Antibody substitutions against a Nocardia peptidase inhibitor family I36 protein

The starting design is an antibody Fv whose heavy chain (HC) and light chain (LC) sit on neighbouring, mostly loop-built patches of a peptidase inhibitor family I36 protein from Nocardia. All structures and effects here come from computation, not experiment.

Target sequence: MMSVRRILAALTVAAAAATTGTVLYAAPAAAQPCPEGKLCLWVDPDAGGRALTLGAGQNIAGLEQPYFQNVNSLFNNTDENVCFYTDPDFTGDSVGVAGHQFIGDTETELPIGSNISSVRWETC

Starting design: VH: EVQLVESGGGLVQPGGSLRLSCAASGFTLSSYRMSWVRQAPGKGLEWVATIERSGLRTYYLDSVKGRFTISRDSSKNTLYLQMNSLRAEDTAVYYCAPDPRYENQYWGQGTLVTVSS VL: DIQMTQSPSSLSASVGDRVTITCKASQNIYMGLAWYQQKPGKAPKTLIYLLNQLDTGVPSRFSGSGSGTDFTLTISSLQPEDFATYFCLQFFNYPLTFGQGTKVEIK

The predicted pose of the binder on its target:
Amino acid sequence: MMSVRRILAALTVAAAAATTGTVLYAAPAAAQPCPEGKLCLWVDPDAGGRALTLGAGQNIAGLEQPYFQNVNSLFNNTDENVCFYTDPDFTGDSVGVAGHQFIGDTETELPIGSNISSVRWETC
Amino acid sequence: EVQLVESGGGLVQPGGSLRLSCAASGFTLSSYRMSWVRQAPGKGLEWVATIERSGLRTYYLDSVKGRFTISRDSSKNTLYLQMNSLRAEDTAVYYCAPDPRYENQYWGQGTLVTVSS
Amino acid sequence: DIQMTQSPSSLSASVGDRVTITCKASQNIYMGLAWYQQKPGKAPKTLIYLLNQLDTGVPSRFSGSGSGTDFTLTISSLQPEDFATYFCLQFFNYPLTFGQGTKVEIK
Repeated sequence: MMSVRRILAALTVAAAAATTGTVLYAAPAAAQPCPEGKLCLWVDPDAGGRALTLGAGQNIAGLEQPYFQNVNSLFNNTDENVCFYTDPDFTGDSVGVAGHQFIGDTETELPIGSNISSVRWETC
Repeated sequence: EVQLVESGGGLVQPGGSLRLSCAASGFTLSSYRMSWVRQAPGKGLEWVATIERSGLRTYYLDSVKGRFTISRDSSKNTLYLQMNSLRAEDTAVYYCAPDPRYENQYWGQGTLVTVSS
Repeated sequence: DIQMTQSPSSLSASVGDRVTITCKASQNIYMGLAWYQQKPGKAPKTLIYLLNQLDTGVPSRFSGSGSGTDFTLTISSLQPEDFATYFCLQFFNYPLTFGQGTKVEIK
């Protein structure tokens, strides 16, 4: 079974130039593991491994295994801002992720790395 | 089939330096948060340092900060601990191991560092 | 820093006994706890990762439990190979800190 990560990566690398980019955006169809209106968290980079799917507005005061301080990629496929915290109960250091943002590797793209323990739907 | 093999320990004078290696086989070392843990003779376990999967963030026991550096070489699938300005209290067996948030935990057999004049 | 206080420091037990070892954290560590077994002259062995998950190949007589600051390793029916020293570790926050160990001896 081909992982969602491989298909997403192939499509998201598409060129920005108008003539070269348009066909390559046809579908992150393997990305359908994260439906519109959902936040998806993965244990591996590039949408790999186990996925946790949350609805917009669904706050999580304490991530459970295997996601506790082990979120390595994520996709905010909602229209809302979401904040990730290093400690449970929406405490510790935080980072905001705007709607429709894909983070392929939290350890290289977020200041808090993969050390996410709680999730709250707000601007931070 | 999974193995972690530490090496590079030995006898060194106070103020000296050693570089420990932890060679991994059967898995990709850079896919995991990895730690060095030490045990002084007759004592309990003490965490020394951790490196994150990306290598961008590293963490150290306060007493070794500025003296020890954790690093890795992904092309050799090997974790390192560079130990400078060694002190008698650094005498211990040094182990490498993945962080305990992962399943399938492995430990090497350790390498002895003795710091004495 | 988070301090881990392990109890008891040692205990004597017979084969077949139910053994409990506790760790108390100086603050809430949530799921960030692990348990290790170490026999004399050997490297540690992970028993339990992420609070209550048995590592591969660990017998089902071992279990981890707890919440907040109070955690327990239980051996439901002690076997001859279980006489060893046991350590807890918190990995919720740096620096990572071990409990001081519990030696389980033959009565």

Numbering runs sequentially along each chain. Antibody residues carry HC or LC; all others belong to the target. In CDR-H2, HC Arg53 forms salt bridges with Asp105 and Glu107, while HC Ser54 and HC Arg57 also hydrogen-bond to Glu107. The light chain rests against Glu64, Gln65, Phe68, Asp87 and Pro88. This design is the initial running best.

1. Q: What happens on changing HC leucine 56 to tyrosine and HC arginine 101 to tryptophan? A: Predicted binding is far weaker. HC Leu56 originally packs against Thr108, and HC Arg101, in CDR-H3, hydrogen-bonds to the Gln69 backbone. The variant has no reliable pose. Bulky rings may fit these sites poorly, but either could be responsible.

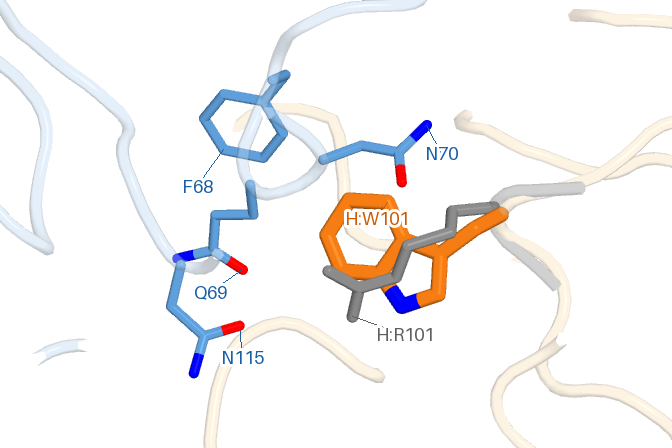
HC arginine 101 to tryptophan near Gln69 and Asn70, with the old side chain gray, the new one orange and target residues blue. Dashes in these pictures mark polar contacts in a single prediction; some don't hold up in repeat predictions, and the text doesn't count them.

2. Q: How about LC methionine 31 to glutamate with LC glycine 32 to valine, in CDR-L1? A: Predicted binding is improved, and this becomes the running best. LC Met31 lies against Glu64, Gln65 and Phe68, whereas the glutamate finds no lasting partner. LC Val32 packs against Phe68, which glycine only grazes. That hydrophobic contact plausibly outweighs the losses, which include LC Gln53's hold on Gln65.

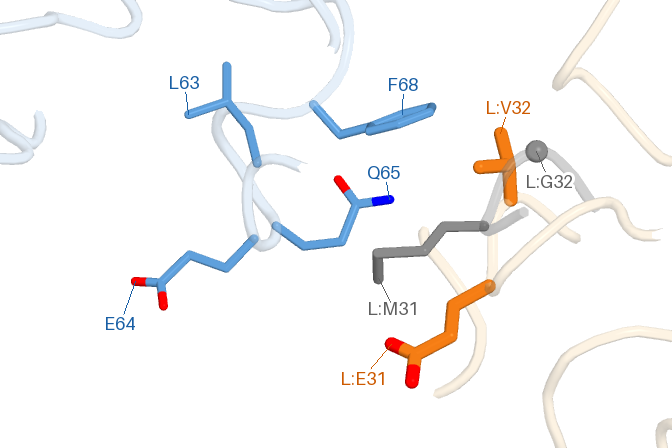
LC methionine 31 to glutamate and LC glycine 32 to valine, beside Glu64, Gln65 and Phe68.

3. Q: What follows from HC leucine 56 to asparagine and HC arginine 57 to methionine? A: Predicted affinity is much lower. In the running best, HC Leu56 touches Thr108 and HC Arg57 hydrogen-bonds to the backbone of Glu107 and Pro111. Methionine's side chain cannot donate such bonds, which may be why no dependable pose emerges.

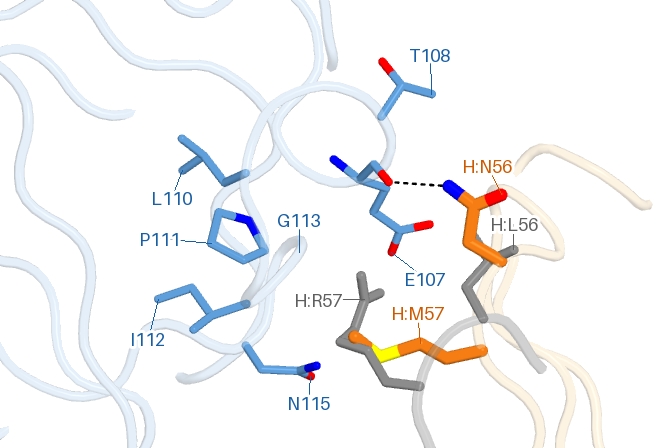
HC arginine 57 to methionine and HC leucine 56 to asparagine, near Glu107, Thr108 and Pro111.

4. Q: And HC arginine 33 to lysine with HC leucine 56 to isoleucine? A: The pair is predicted to boost binding and joins the running best. In CDR-H1, the lysine gives up arginine's hydrogen bonds to Ser114 and Asn115, while HC Ile56 keeps the Thr108 packing. The pose shifts, and LC Phe92 gains packing and a backbone hydrogen bond with Gln69. The benefit may come from this reseating.

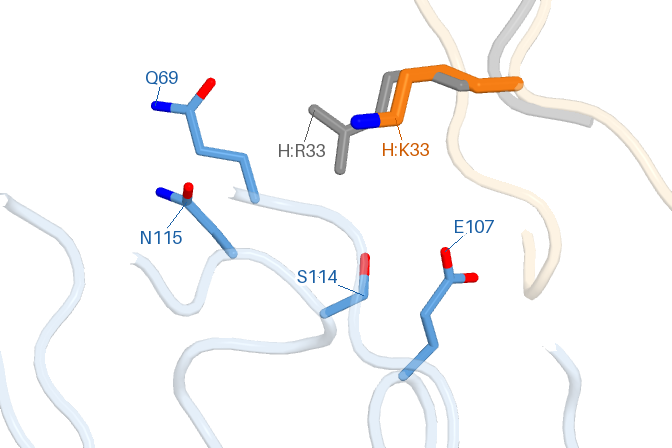
HC arginine 33 to lysine, with Ser114 and Asn115.

5. Q: What does LC leucine 51 to isoleucine do alongside LC phenylalanine 92 to lysine? A: It is predicted to be strongly deleterious. Neither residue at LC 51, in CDR-L2, steadily touches the target. In CDR-L3, LC Lys92 retains the Gln69 backbone bond and Pro88 contact but loses packing against Phe68 and Gln69. A flexible, charged chain is probably a poor replacement for a ring here.

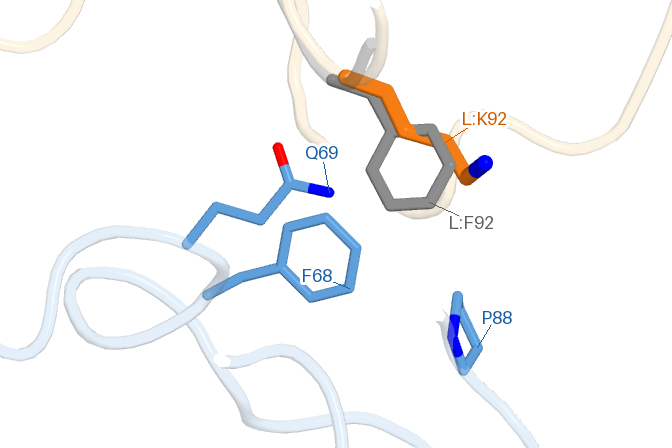
LC phenylalanine 92 to lysine near Phe68, Gln69 and Pro88, with the old binder laid onto the new pose.

6. Q: What about LC leucine 51 to alanine and LC asparagine 93 to lysine? A: Predicted binding is essentially unchanged, so the running best stands. LC 51 still has no steady contact. LC Lys93 forms a salt bridge with Asp87, which asparagine scarcely reaches. Water competes for surface charges, so the bridge may add little.

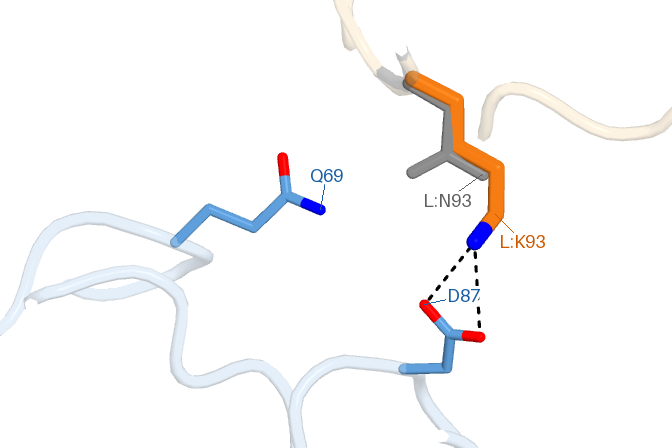
LC asparagine 93 to lysine, beside Asp87.

7. Q: Suppose we change HC arginine 57 to tyrosine and LC phenylalanine 92 to tyrosine? A: Predicted binding is sharply reduced. The substitutions touch both HC Arg57's bond to the Glu107 backbone and LC Phe92's packing against Phe68, Gln69 and Pro88. With the new pose uncertain, their effects cannot be separated.

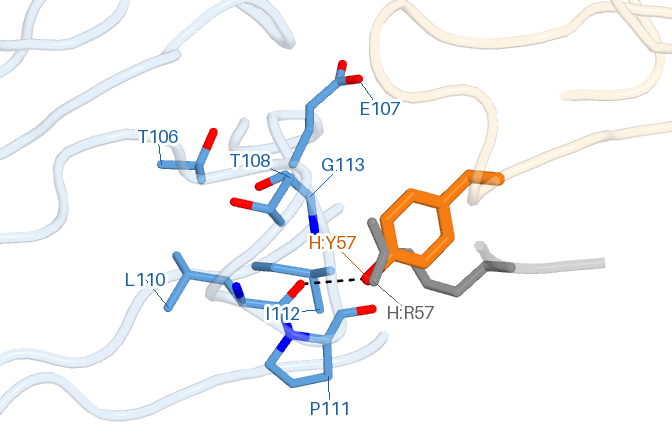
HC arginine 57 to tyrosine, near Glu107 and Pro111.

8. Q: How does HC isoleucine 56 to aspartate fare with HC arginine 57 to tyrosine? A: This is predicted to diminish binding greatly, and the model cannot place the antibody with confidence. The residues contacting Thr108 and the Glu107 backbone are both replaced. Trading a positive charge for a negative one near acidic Glu107 is plausibly unfavorable.

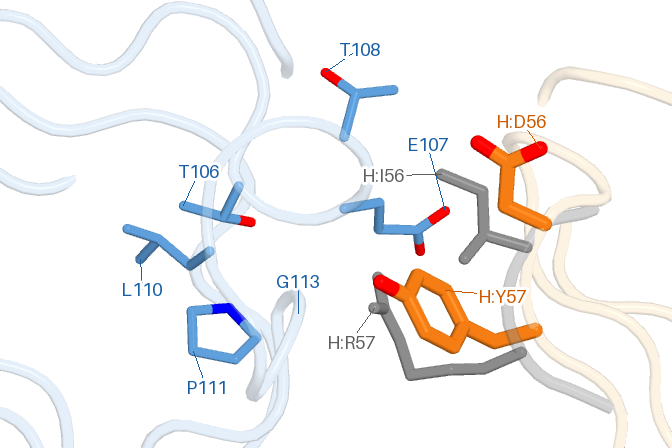
HC arginine 57 to tyrosine and HC isoleucine 56 to aspartate near Glu107 and Thr108, with the variant laid onto the earlier design's pose.

9. Q: What if HC isoleucine 56 to valine accompanies HC arginine 57 to tyrosine? A: Again predicted affinity is far lower, without a trustworthy pose. Valine resembles the isoleucine that packs against Thr108, so suspicion falls on losing HC Arg57, with its charge and Glu107 backbone bond. That substitution is common to trials 7 to 9, though never tested alone.

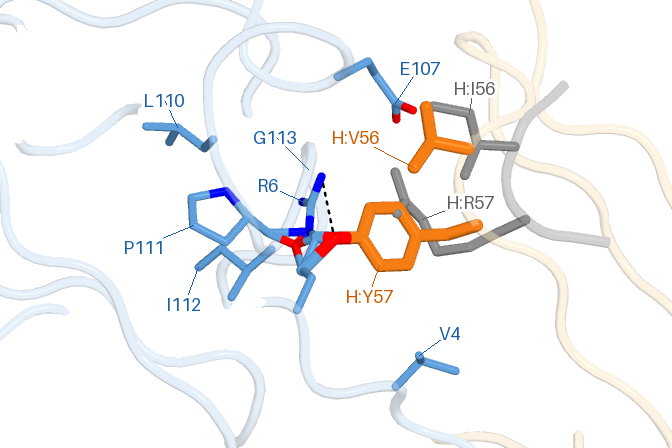
HC arginine 57 to tyrosine and HC isoleucine 56 to valine, with Glu107, Leu110 and Pro111.

10. Q: What comes of LC tyrosine 30 to leucine and LC leucine 50 to valine? A: Predicted binding is much weaker. LC 30 exchanges Pro88 for Phe68 as its packing partner, while LC 50, in CDR-L2, stays against Gln65. Elsewhere, HC Ile56 leaves Thr108 and LC Phe92 stops packing against Gln69. The smaller side chains may seat the antibody less well, despite new heavy-chain hydrogen bonds to Asn115.

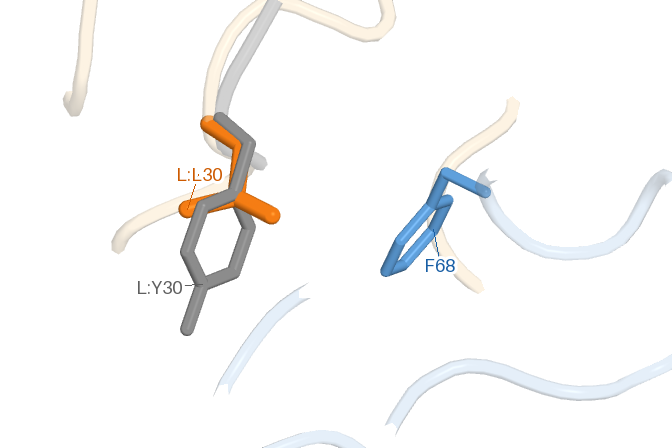
LC tyrosine 30 to leucine near Phe68, with the old binder laid onto the new pose.

11. Q: Where do HC isoleucine 56 to arginine and LC asparagine 93 to histidine lead? A: They are predicted to be neutral and are not kept. HC Arg56 packs against Thr108 as isoleucine does, presumably through its hydrocarbon stem. LC His93 turns a glancing contact with Asp87 into a hydrogen bond, without evident benefit.

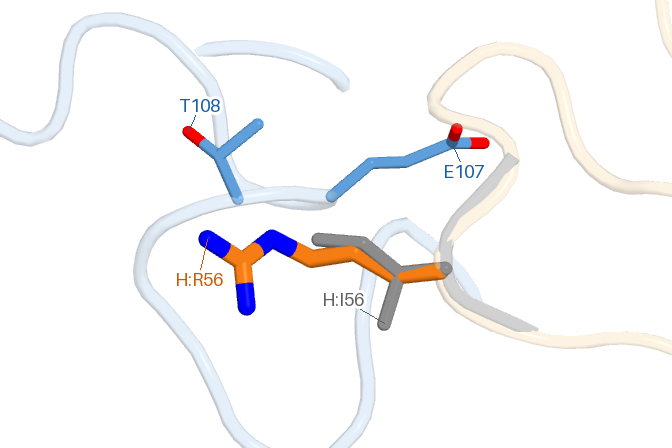
HC isoleucine 56 to arginine, beside Glu107 and Thr108.

12. Q: And LC glutamate 31 to methionine with LC asparagine 93 to lysine? A: Predicted affinity stays about level, leaving the running best in place. The Asp87 salt bridge reappears, and neither residue at LC 31 holds a steady contact. Since restoring methionine seems to cost nothing, LC Val32 is the likelier source of the gain in trial 2.

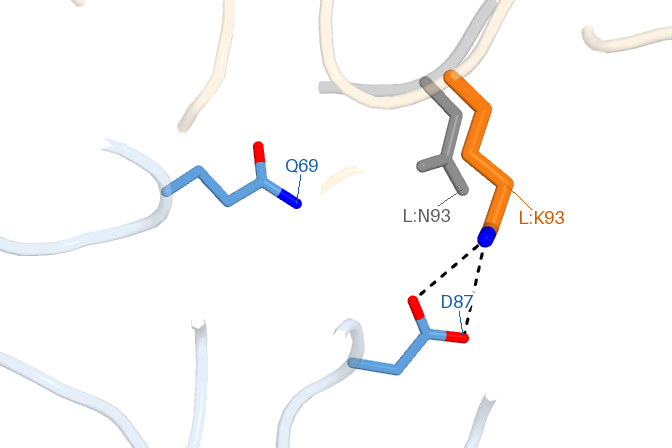
LC asparagine 93 to lysine, with Gln69 and Asp87.

13. Q: What is the effect of HC arginine 53 to glutamine and LC valine 32 to isoleucine? A: Predicted binding is heavily reduced, with no credible pose. HC Arg53 bridges Asp105 and Glu107, hydrogen-bonds to Asn72 and packs against Pro45. Uncharged glutamine cannot form salt bridges, a likely cause, although the larger LC Ile32 might also crowd Phe68.

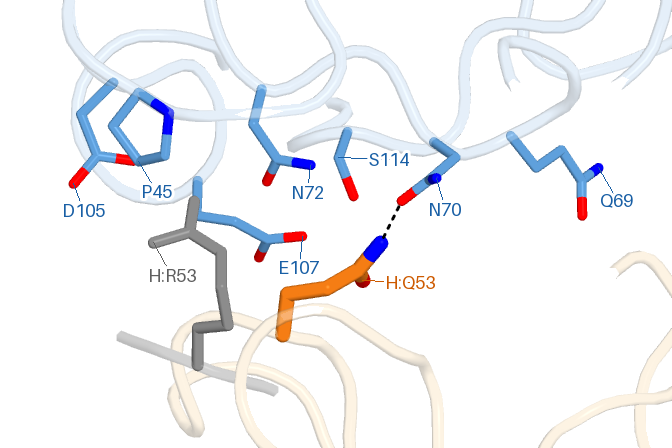
HC arginine 53 to glutamine, among Pro45, Asn72, Asp105 and Glu107.

14. Q: How about HC arginine 53 to tyrosine and LC tyrosine 30 to phenylalanine? A: The combination is predicted to be severely deleterious, and its pose is unresolved. LC 30, previously against Pro88, loses only a hydroxyl. The likelier problem is again the missing positive charge beside Asp105 and Glu107.

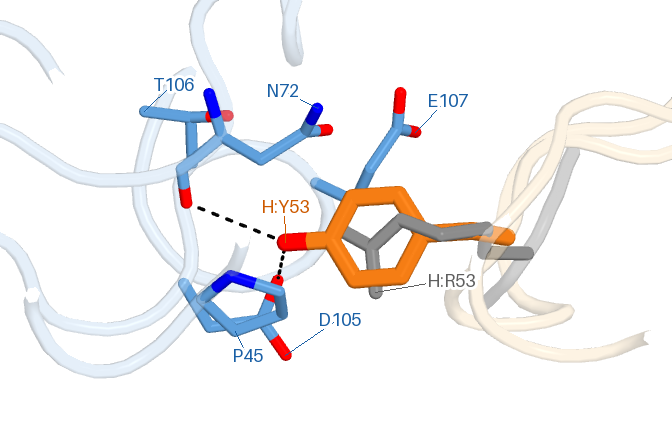
HC arginine 53 to tyrosine, near Asn72, Asp105 and Glu107.

15. Q: What happens with LC tyrosine 30 to arginine and LC leucine 50 to isoleucine? A: Predicted binding is stronger, and both are kept. LC Arg30 leaves Pro88 to pack against Phe68 and hydrogen-bond to the Leu63 backbone. LC Ile50 maintains the Gln65 contact, and LC Glu31 now packs against and hydrogen-bonds to Gln65, although LC Phe92 loses its Gln69 packing. Leucine at LC 30 also reaches Phe68 in trial 10, so the added polar contacts may make the difference.

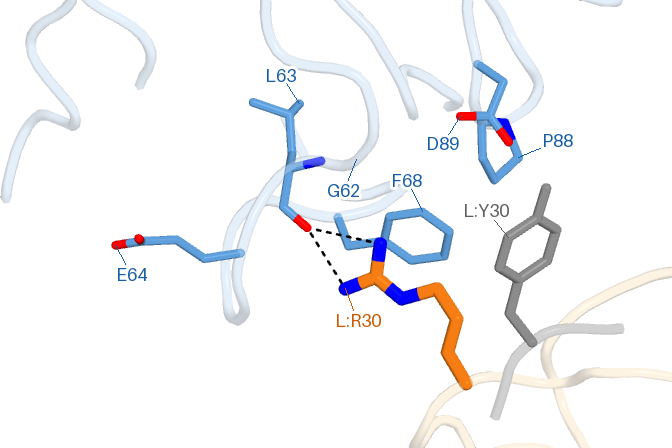
LC tyrosine 30 to arginine, near Leu63, Phe68 and Pro88.

The overall best design combines the substitutions of trials 2, 4 and 15. Its predicted binding is far stronger than at the start, and its interface is confidently modelled.

Final design: VH: EVQLVESGGGLVQPGGSLRLSCAASGFTLSSYKMSWVRQAPGKGLEWVATIERSGIRTYYLDSVKGRFTISRDSSKNTLYLQMNSLRAEDTAVYYCAPDPRYENQYWGQGTLVTVSS VL: DIQMTQSPSSLSASVGDRVTITCKASQNIREVLAWYQQKPGKAPKTLIYILNQLDTGVPSRFSGSGSGTDFTLTISSLQPEDFATYFCLQFFNYPLTFGQGTKVEIK

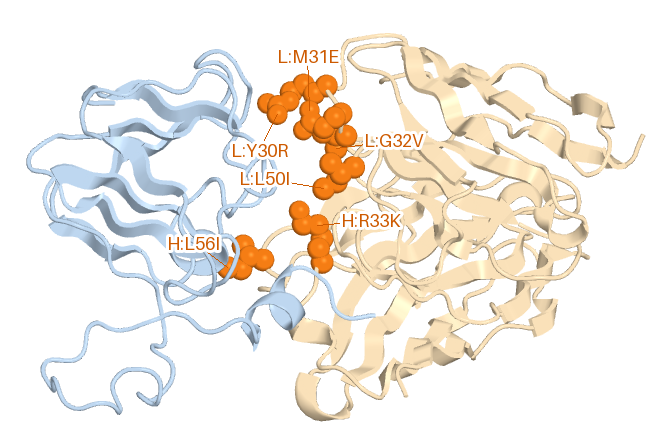
The whole final complex, with the target pale blue, the binder pale orange and side chains that differ from the start as orange spheres.

What does this target want? Because substitutions come in pairs, individual roles remain inferences. The predictions favor arginine at HC 53 for Asp105 and Glu107, and arginine at HC 57 for the Glu107 backbone. HC 56 accepts leucine, isoleucine or arginine against Thr108. Around Phe68 they favor hydrophobic packing from LC Val32 and LC Phe92, with LC Arg30 reaching the Leu63 backbone and LC Glu31 and LC Ile50 meeting Gln65. Extra bonds from LC 93 to Asp87 bring no evident gain. They argue against replacing either CDR-H2 arginine with an uncharged residue and, more tentatively, against lysine at LC 92, shrinking LC 30 and LC 50 together, or pairing aromatic rings at HC 56 and HC 101.